Helical minibinder variants against an archaeal cyclophilin-like protein

The target was a cyclophilin-like domain-containing protein from Archaea.

Target sequence: MAEEVTSQKWNRVIFNFGTGESEWEVRGVLRSLRRMARAIFASLPIETEALSFDGREVLIRLDESLRGEFSKEDRIHRAEEGSIIYRPQLPALSLYSEYREIYEPVEKLGEIQRDSLESLQKVCSESALLYVEMVSGEEE

Starting binder sequence: NKIKRIIRKIDFIIWLLKGVPDSLAELKEAIEKYFSDDYDDEEKEELKQEIKNIILFIRYLIKKIIQLLRQIIKELNN

All structures and judgments of binding here were computed, and none was checked by experiment.

The first variant, D11E+Y60F, was expected to bind about as well as the starting sequence, which remained the working design. On the binder's second helix, Tyr60 had hydrogen-bonded to the target's Glu57 and Arg87. Phenylalanine, lacking the hydroxyl, lost both bonds but still lay against target Arg87 and Glu104, suggesting that the ring mattered more. On the first helix, Asp11 had only grazed target Arg61, and glutamate found no lasting partner.

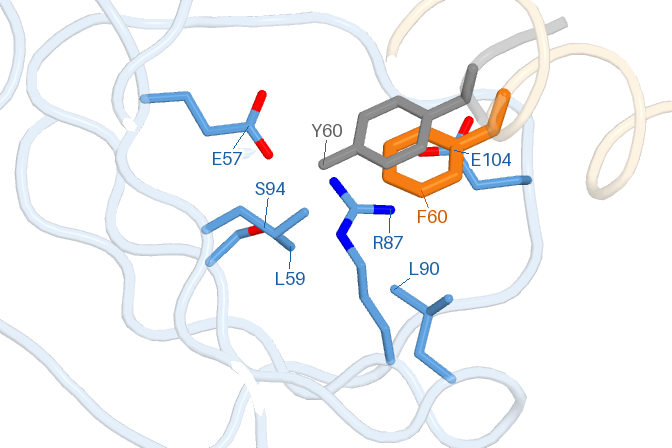
Y60F near target Glu57, Arg87 and Glu104, with the old side chain in gray, the new one in orange and target residues in blue. Throughout, dashed lines are the polar contacts of just the one model drawn; the text counts only contacts that most of the models share.

L16Y, on the first helix, was expected to make a weaker binder. Leucine had been just within reach of the target's Leu59 and Leu90, and tyrosine settled against Leu90. Meanwhile, binder Tyr60 lost its hold on target Glu57, and binder Lys64 left target Leu51. The larger ring may have gained its contact at the second helix's expense.

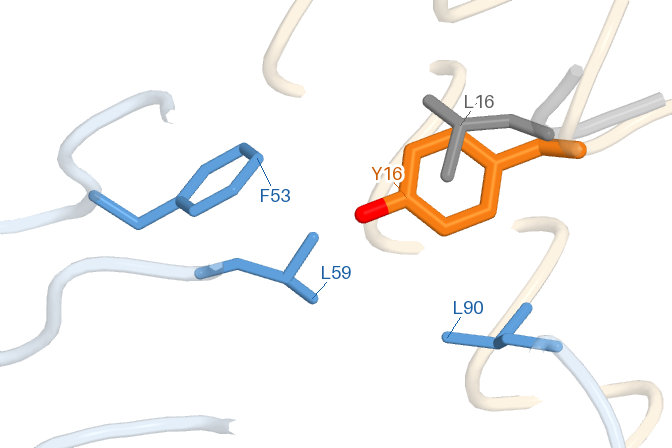
L16Y beside target Phe53, Leu59 and Leu90.

With Y60I+K63H, a much weaker binder was expected. Isoleucine gave up the tyrosine's hydrogen bonds and packing with target Glu57 and Arg87, and scarcely reached Glu104. Binder position 63 merely exchanged a faint contact with target Phe53 for one with Asp54. Losing the ring seemed the likelier cause, although the mutations were not separated.

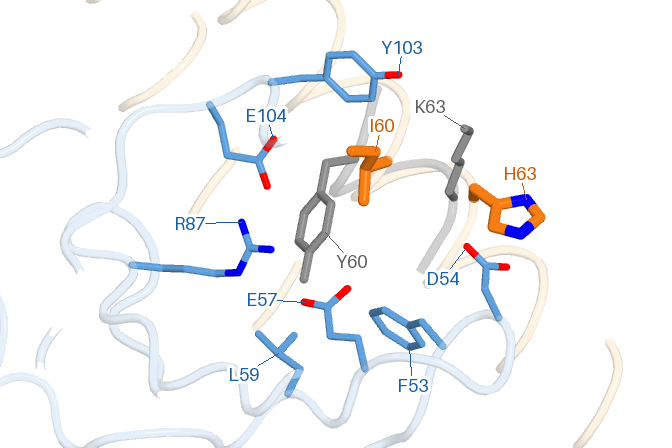
Y60I+K63H among target Phe53, Asp54, Glu57, Arg87 and Glu104.

F12H+Y60K was also expected to be a much weaker binder than the working design. On the first helix, His12 added a hydrogen bond to target Glu49 but lost the phenylalanine's contact with Leu59. Binder Lys60 formed salt bridges with target Glu57 and Glu104, yet brought its positive charge close to Arg87. The binder shifted, and its Lys64 lost a salt bridge to target Glu57. The new polar contacts apparently could not replace the two larger rings.

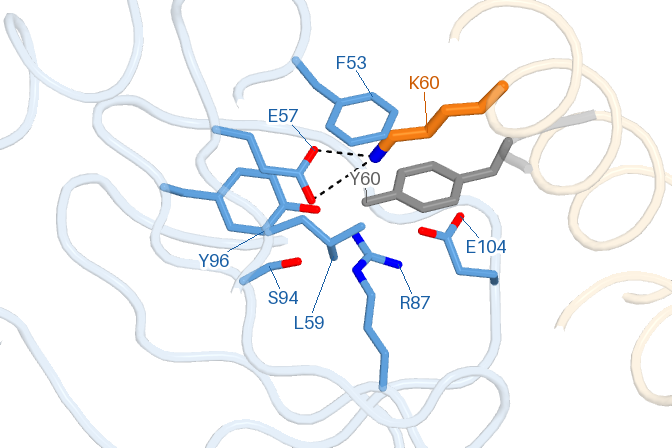
Y60K with target Phe53, Glu57, Arg87 and Glu104.

For F12M+F57W, the prediction was a weaker binder. Methionine kept contact with target Leu51 and Leu129 but not with Glu49 or Leu59. On the second helix, Trp57 retained the old contacts with target Gln89, Leu90 and Glu104, reached Arg87 and hydrogen-bonded to Gln89. Binder Arg8 also lost its hydrogen bond to target Tyr131. The first helix's losses may have outweighed the gains, though the bulky tryptophan could have carried its own cost.

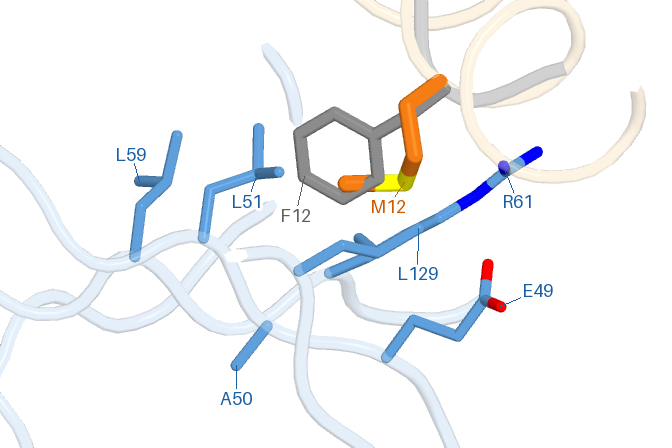
F12M near target Glu49, Leu51, Leu59 and Leu129.

R8W left expected binding essentially unchanged and was not kept. Binder Arg8 had formed a salt bridge with target Glu49 and lain along Leu129 and Tyr131. Tryptophan hydrogen-bonded to Glu49 and rested against Leu129 and Leu130. Both side chains combine a hydrogen-bond donor with a broad packing surface, which may explain why one could stand in for the other.

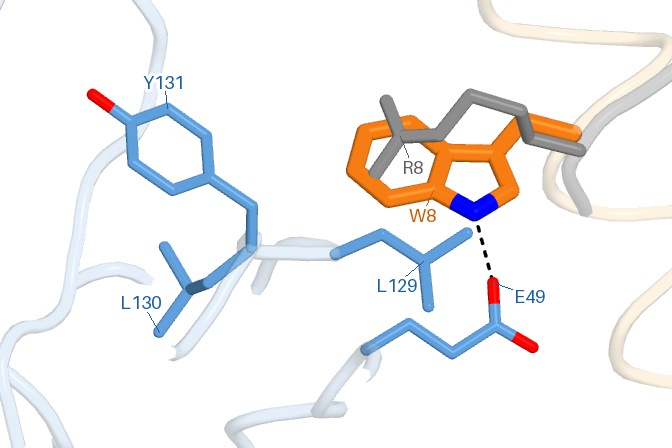
R8W alongside target Glu49, Leu129, Leu130 and Tyr131.

R8M+W15D was expected to be a weaker binder. Methionine kept only the arginine's contact with target Leu129. Further along the first helix, Trp15 had covered target Arg61, Leu90 and Ala92, whereas aspartate offered just a salt bridge to Arg61. The binder moved, and its Phe12 came away from target Glu49 and Leu129. Either the lost charge pair at position 8 or the lost aromatic surface at 15 could have been responsible.

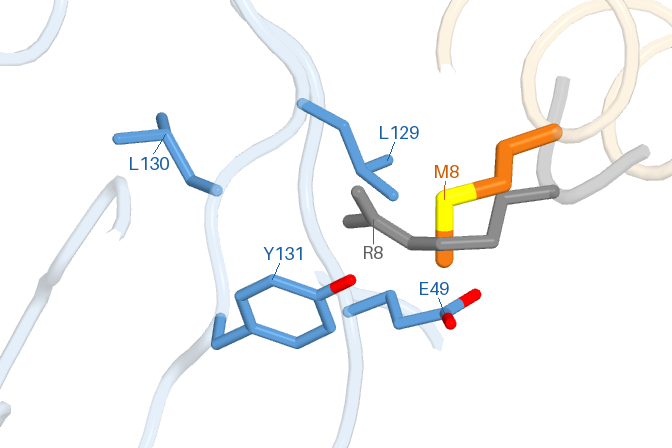
R8M with target Glu49, Leu129 and Tyr131.

L56K+Q71L was expected to be a stronger binder and became the working design. Both positions lay on the second helix. Binder Lys56 rested against target Tyr103, as leucine had, while position 71 traded a hydrogen bond to the backbone of target Ser127 for nonpolar contact with Ala128. A positive charge may have suited the neighborhood of target Glu104, but no salt bridge appeared, and neither mutation was made alone.

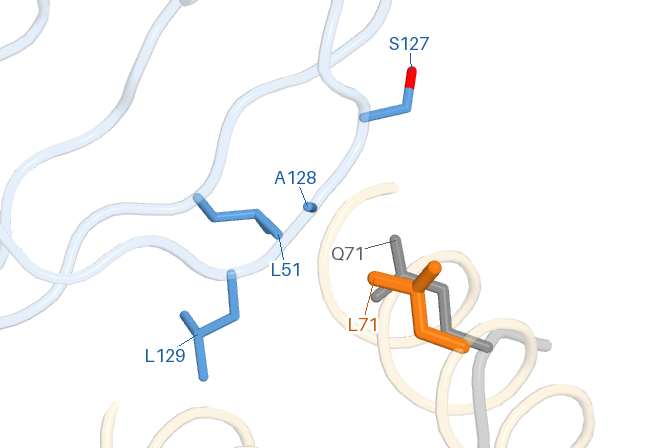
Q71L beside target Leu51, Ser127, Ala128 and Leu129.

K9L made no appreciable difference to the expected binding of the new working design, so lysine stayed. Both residues at this first-helix position touched target Leu129. The hydrocarbon part of lysine probably already supplied what leucine could offer.

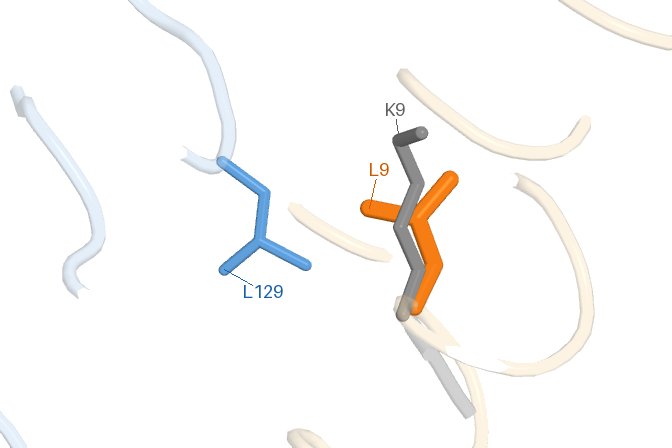
K9L next to target Leu129.

F12R, on its own, was expected to give a much weaker binder. In the working design, Phe12 lay against target Glu49, Ala50, Leu51, Arg61 and Leu129. Arginine gained a salt bridge to Glu49 but lost Ala50 and Arg61, and binder Lys64 slipped off target Leu51. This patch of strands seemed to favor a flat, nonpolar ring despite the charged residues in it.

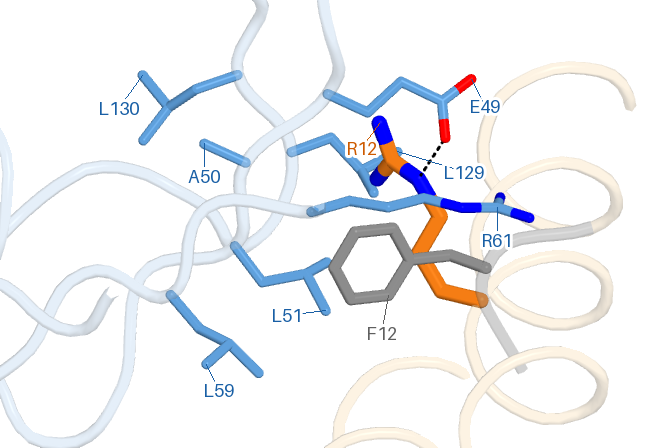
F12R among target Glu49, Ala50, Leu51, Arg61 and Leu129.

The K63L variant was predicted to be on a par with the working design and was set aside. Lysine and leucine alike only brushed target Phe53, so this second-helix position appeared too peripheral for extra hydrophobicity to help.

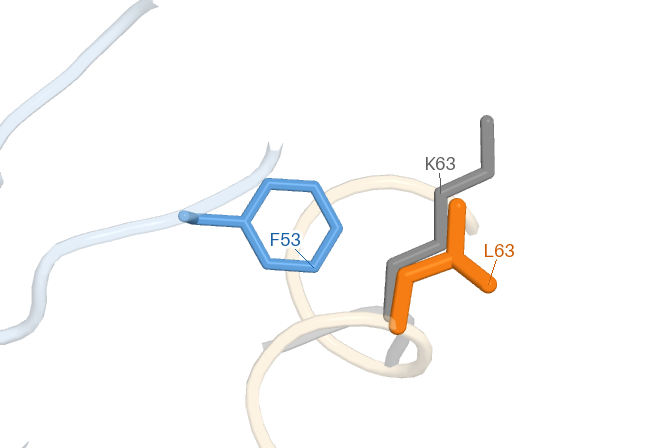
K63L near target Phe53.

F12Q+L68I lowered the expected binding strength. Binder Gln12 hydrogen-bonded to target Glu49 and still met Leu51 and Leu129, but no longer reached Ala50 or Arg61. On the second helix, Ile68 kept leucine's contact with target Leu51 and added Phe53, while binder Lys63 gained a salt bridge to target Asp54. The result fitted a need for phenylalanine at position 12, although a cost from isoleucine could not be excluded.

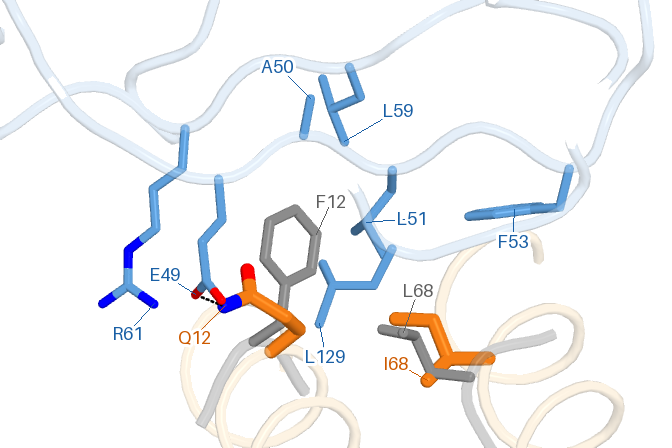
F12Q+L68I with target Glu49, Leu51, Phe53, Arg61 and Leu129.

L71F was expected to be neither a stronger nor a weaker binder, and leucine was retained. The ring extended the contact with target Ala128 to Leu51 and Ser127, but covering more surface here brought no evident benefit.

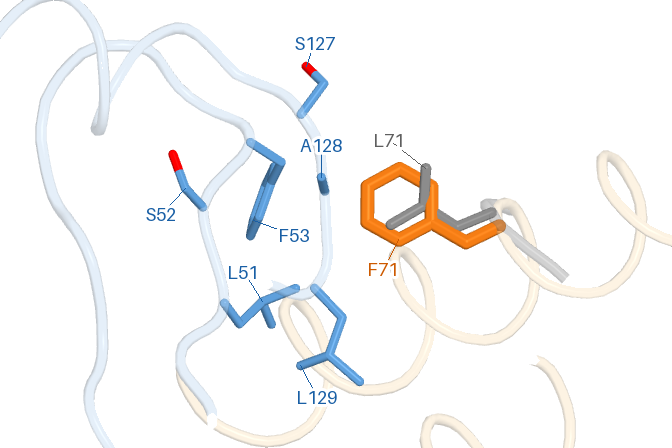
L71F beside target Leu51, Ser127 and Ala128.

L71G likewise left predicted binding about level and was not adopted. Glycine had no stable contact with the target, and binder Lys9 parted from target Leu129. Since the side chain could be enlarged or removed with little effect, its packing against target Ala128 was probably not the main source of the earlier gain from L56K+Q71L.

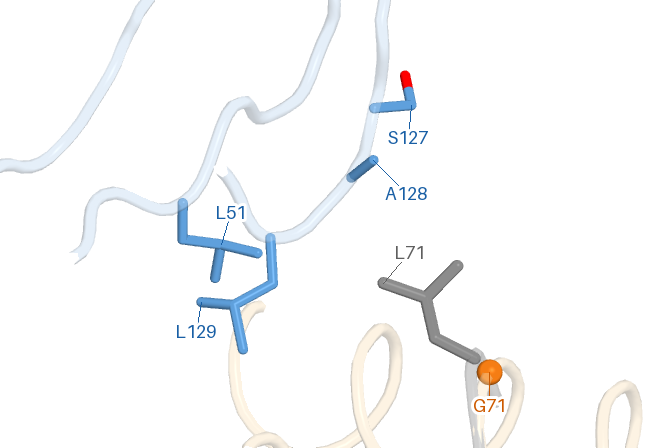
L71G near target Ser127, Ala128 and Leu129.

With L68V, a stronger binder was expected, and the mutation joined the working design. Valine touched target Leu51 just as leucine had, so the differences lay elsewhere. Binder Asn53 exchanged contact with target Tyr103 for a hydrogen bond to Arg75, and binder Tyr60 and Leu61 met target Glu104 and Leu90, respectively. On the first helix, Phe12 lost target Ala50, and Trp15 lost a hydrogen bond to the backbone of target Leu90. The shorter side chain may have let the second helix seat more comfortably.

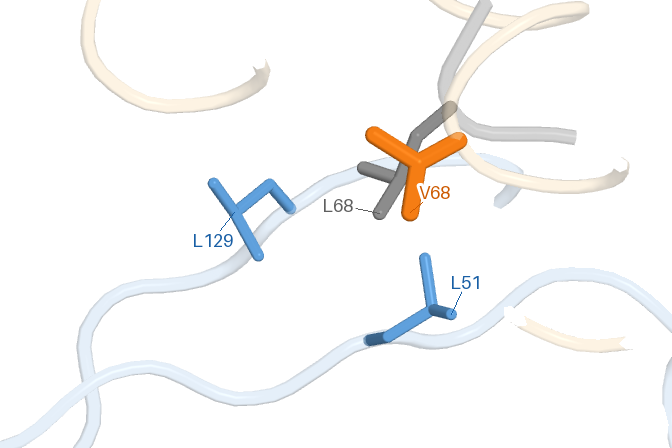
L68V with target Leu51 and Leu129.

Made on that design, Y60H was expected to be a weaker binder. Histidine lay against target Tyr103, abandoning the tyrosine's contacts with Glu57, Arg87 and Glu104. Binder Asn53 also lost its bond to target Arg75, and binder Phe57 left target Leu90. Given the earlier tolerance of phenylalanine, the smaller, more polar ring probably suffered more from poor packing than from missing hydrogen bonds.

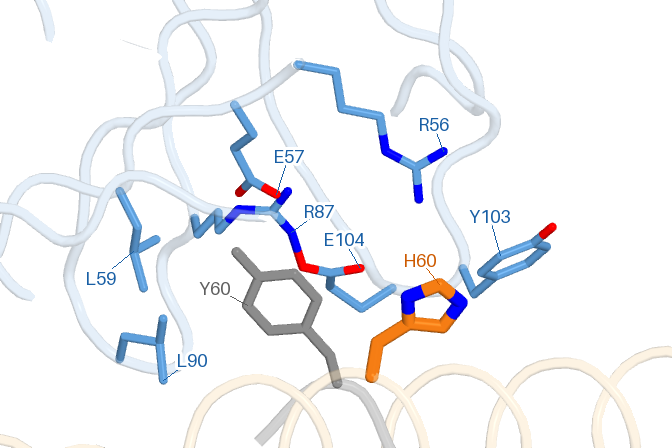
Y60H among target Glu57, Arg87, Tyr103 and Glu104.

E26Q had little effect on expected binding and was not carried forward. Binder residue 26 made only glancing contact with target Gln89 as either acid or amide, so its charge seemed to matter little.

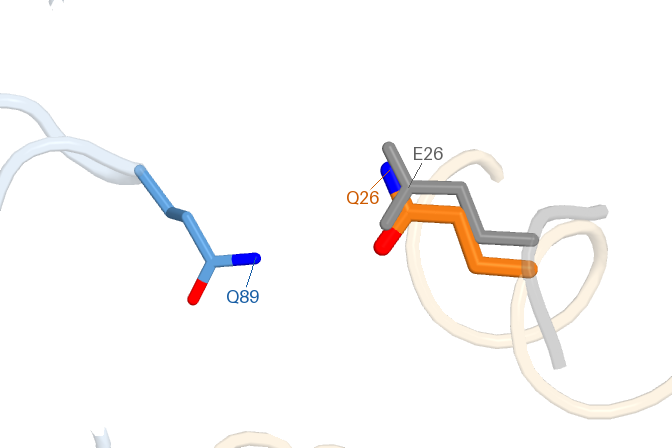
E26Q near target Gln89.

K9L+K64A yielded what was expected to be a weaker binder. Leucine again preserved position 9's contact with target Leu129. On the second helix, Lys64 had stretched across target Leu51 and Leu59 and formed a salt bridge with Glu57, whereas alanine touched only Phe53. Binder Arg70 and Leu71 both lost contact with that phenylalanine. Because K9L alone had been neutral in an earlier working design, the loss of Lys64 was the more probable cause.

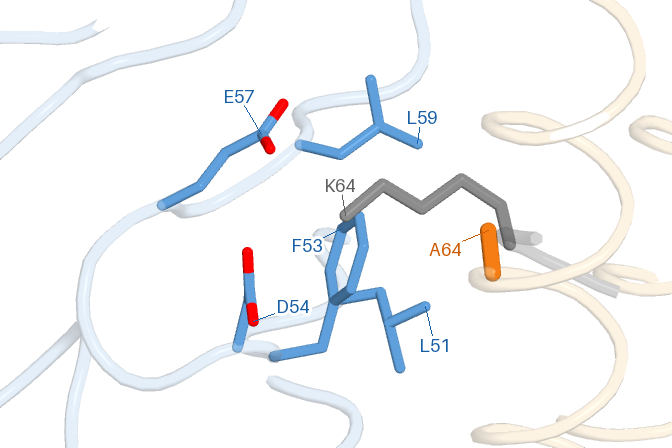
K64A beside target Leu51, Phe53, Glu57 and Leu59.

P21S was expected to bind much like the working design, which stayed as it was. Neither proline nor serine at this first-helix position made a lasting contact with the target. Some contacts changed elsewhere, including the return of the bond from binder Trp15 to the backbone of target Leu90, with no clear net effect.

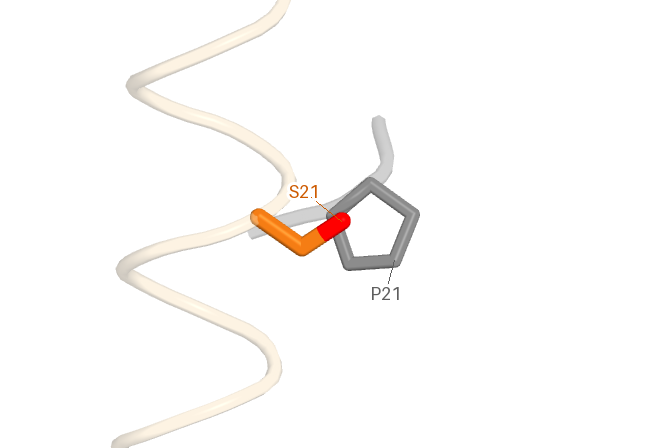
P21S, with no target residue near enough to be shown.

The best design overall carried L56K+L68V+Q71L. It was expected to be a much stronger binder than the starting sequence, and its interface was predicted with confidence.

Final binder sequence: NKIKRIIRKIDFIIWLLKGVPDSLAELKEAIEKYFSDDYDDEEKEELKQEIKNIIKFIRYLIKKIIQVLRLIIKELNN

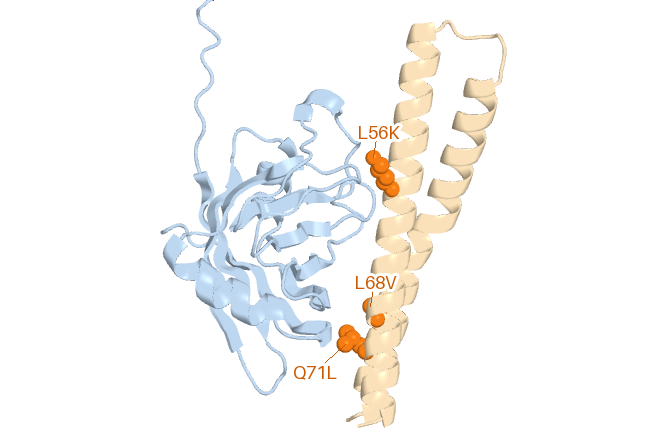
The final complex, with the target in pale blue, the binder in pale orange and the side chains changed by L56K+L68V+Q71L as orange spheres.

Taken together, the predictions favored a binder that laid aromatic side chains across the target's strands and neighboring loops. On the first helix, this meant phenylalanine at position 12, against target Glu49, Leu51 and Leu129. Every variant replacing it fared worse, although only arginine was tested alone. Binder Trp15, over target Arg61, Leu90 and Ala92, also seemed worth keeping, on the evidence of a paired mutation. Position 8 accepted arginine or tryptophan, each able to engage target Glu49 while covering Leu129.

On the second helix, the predictions favored a six-membered aromatic ring at position 60, against target Arg87 and Glu104, with the hydroxyl apparently optional. They also favored lysine at 64, spanning target Leu51 and Leu59 and pairing with Glu57, and valine over leucine at 68. Lysine at 56 with leucine at 71 helped as a pair, and binder Phe57 remained against target Gln89 and Leu90. Binder positions 9, 21, 26, 63 and 71 tolerated the single mutations tried. The changes to avoid, by these predictions, were a bulky ring at 16, shortening Lys64, and trading the rings at 12, 15 or 60 for smaller or charged side chains, even where the exchange offered a new salt bridge.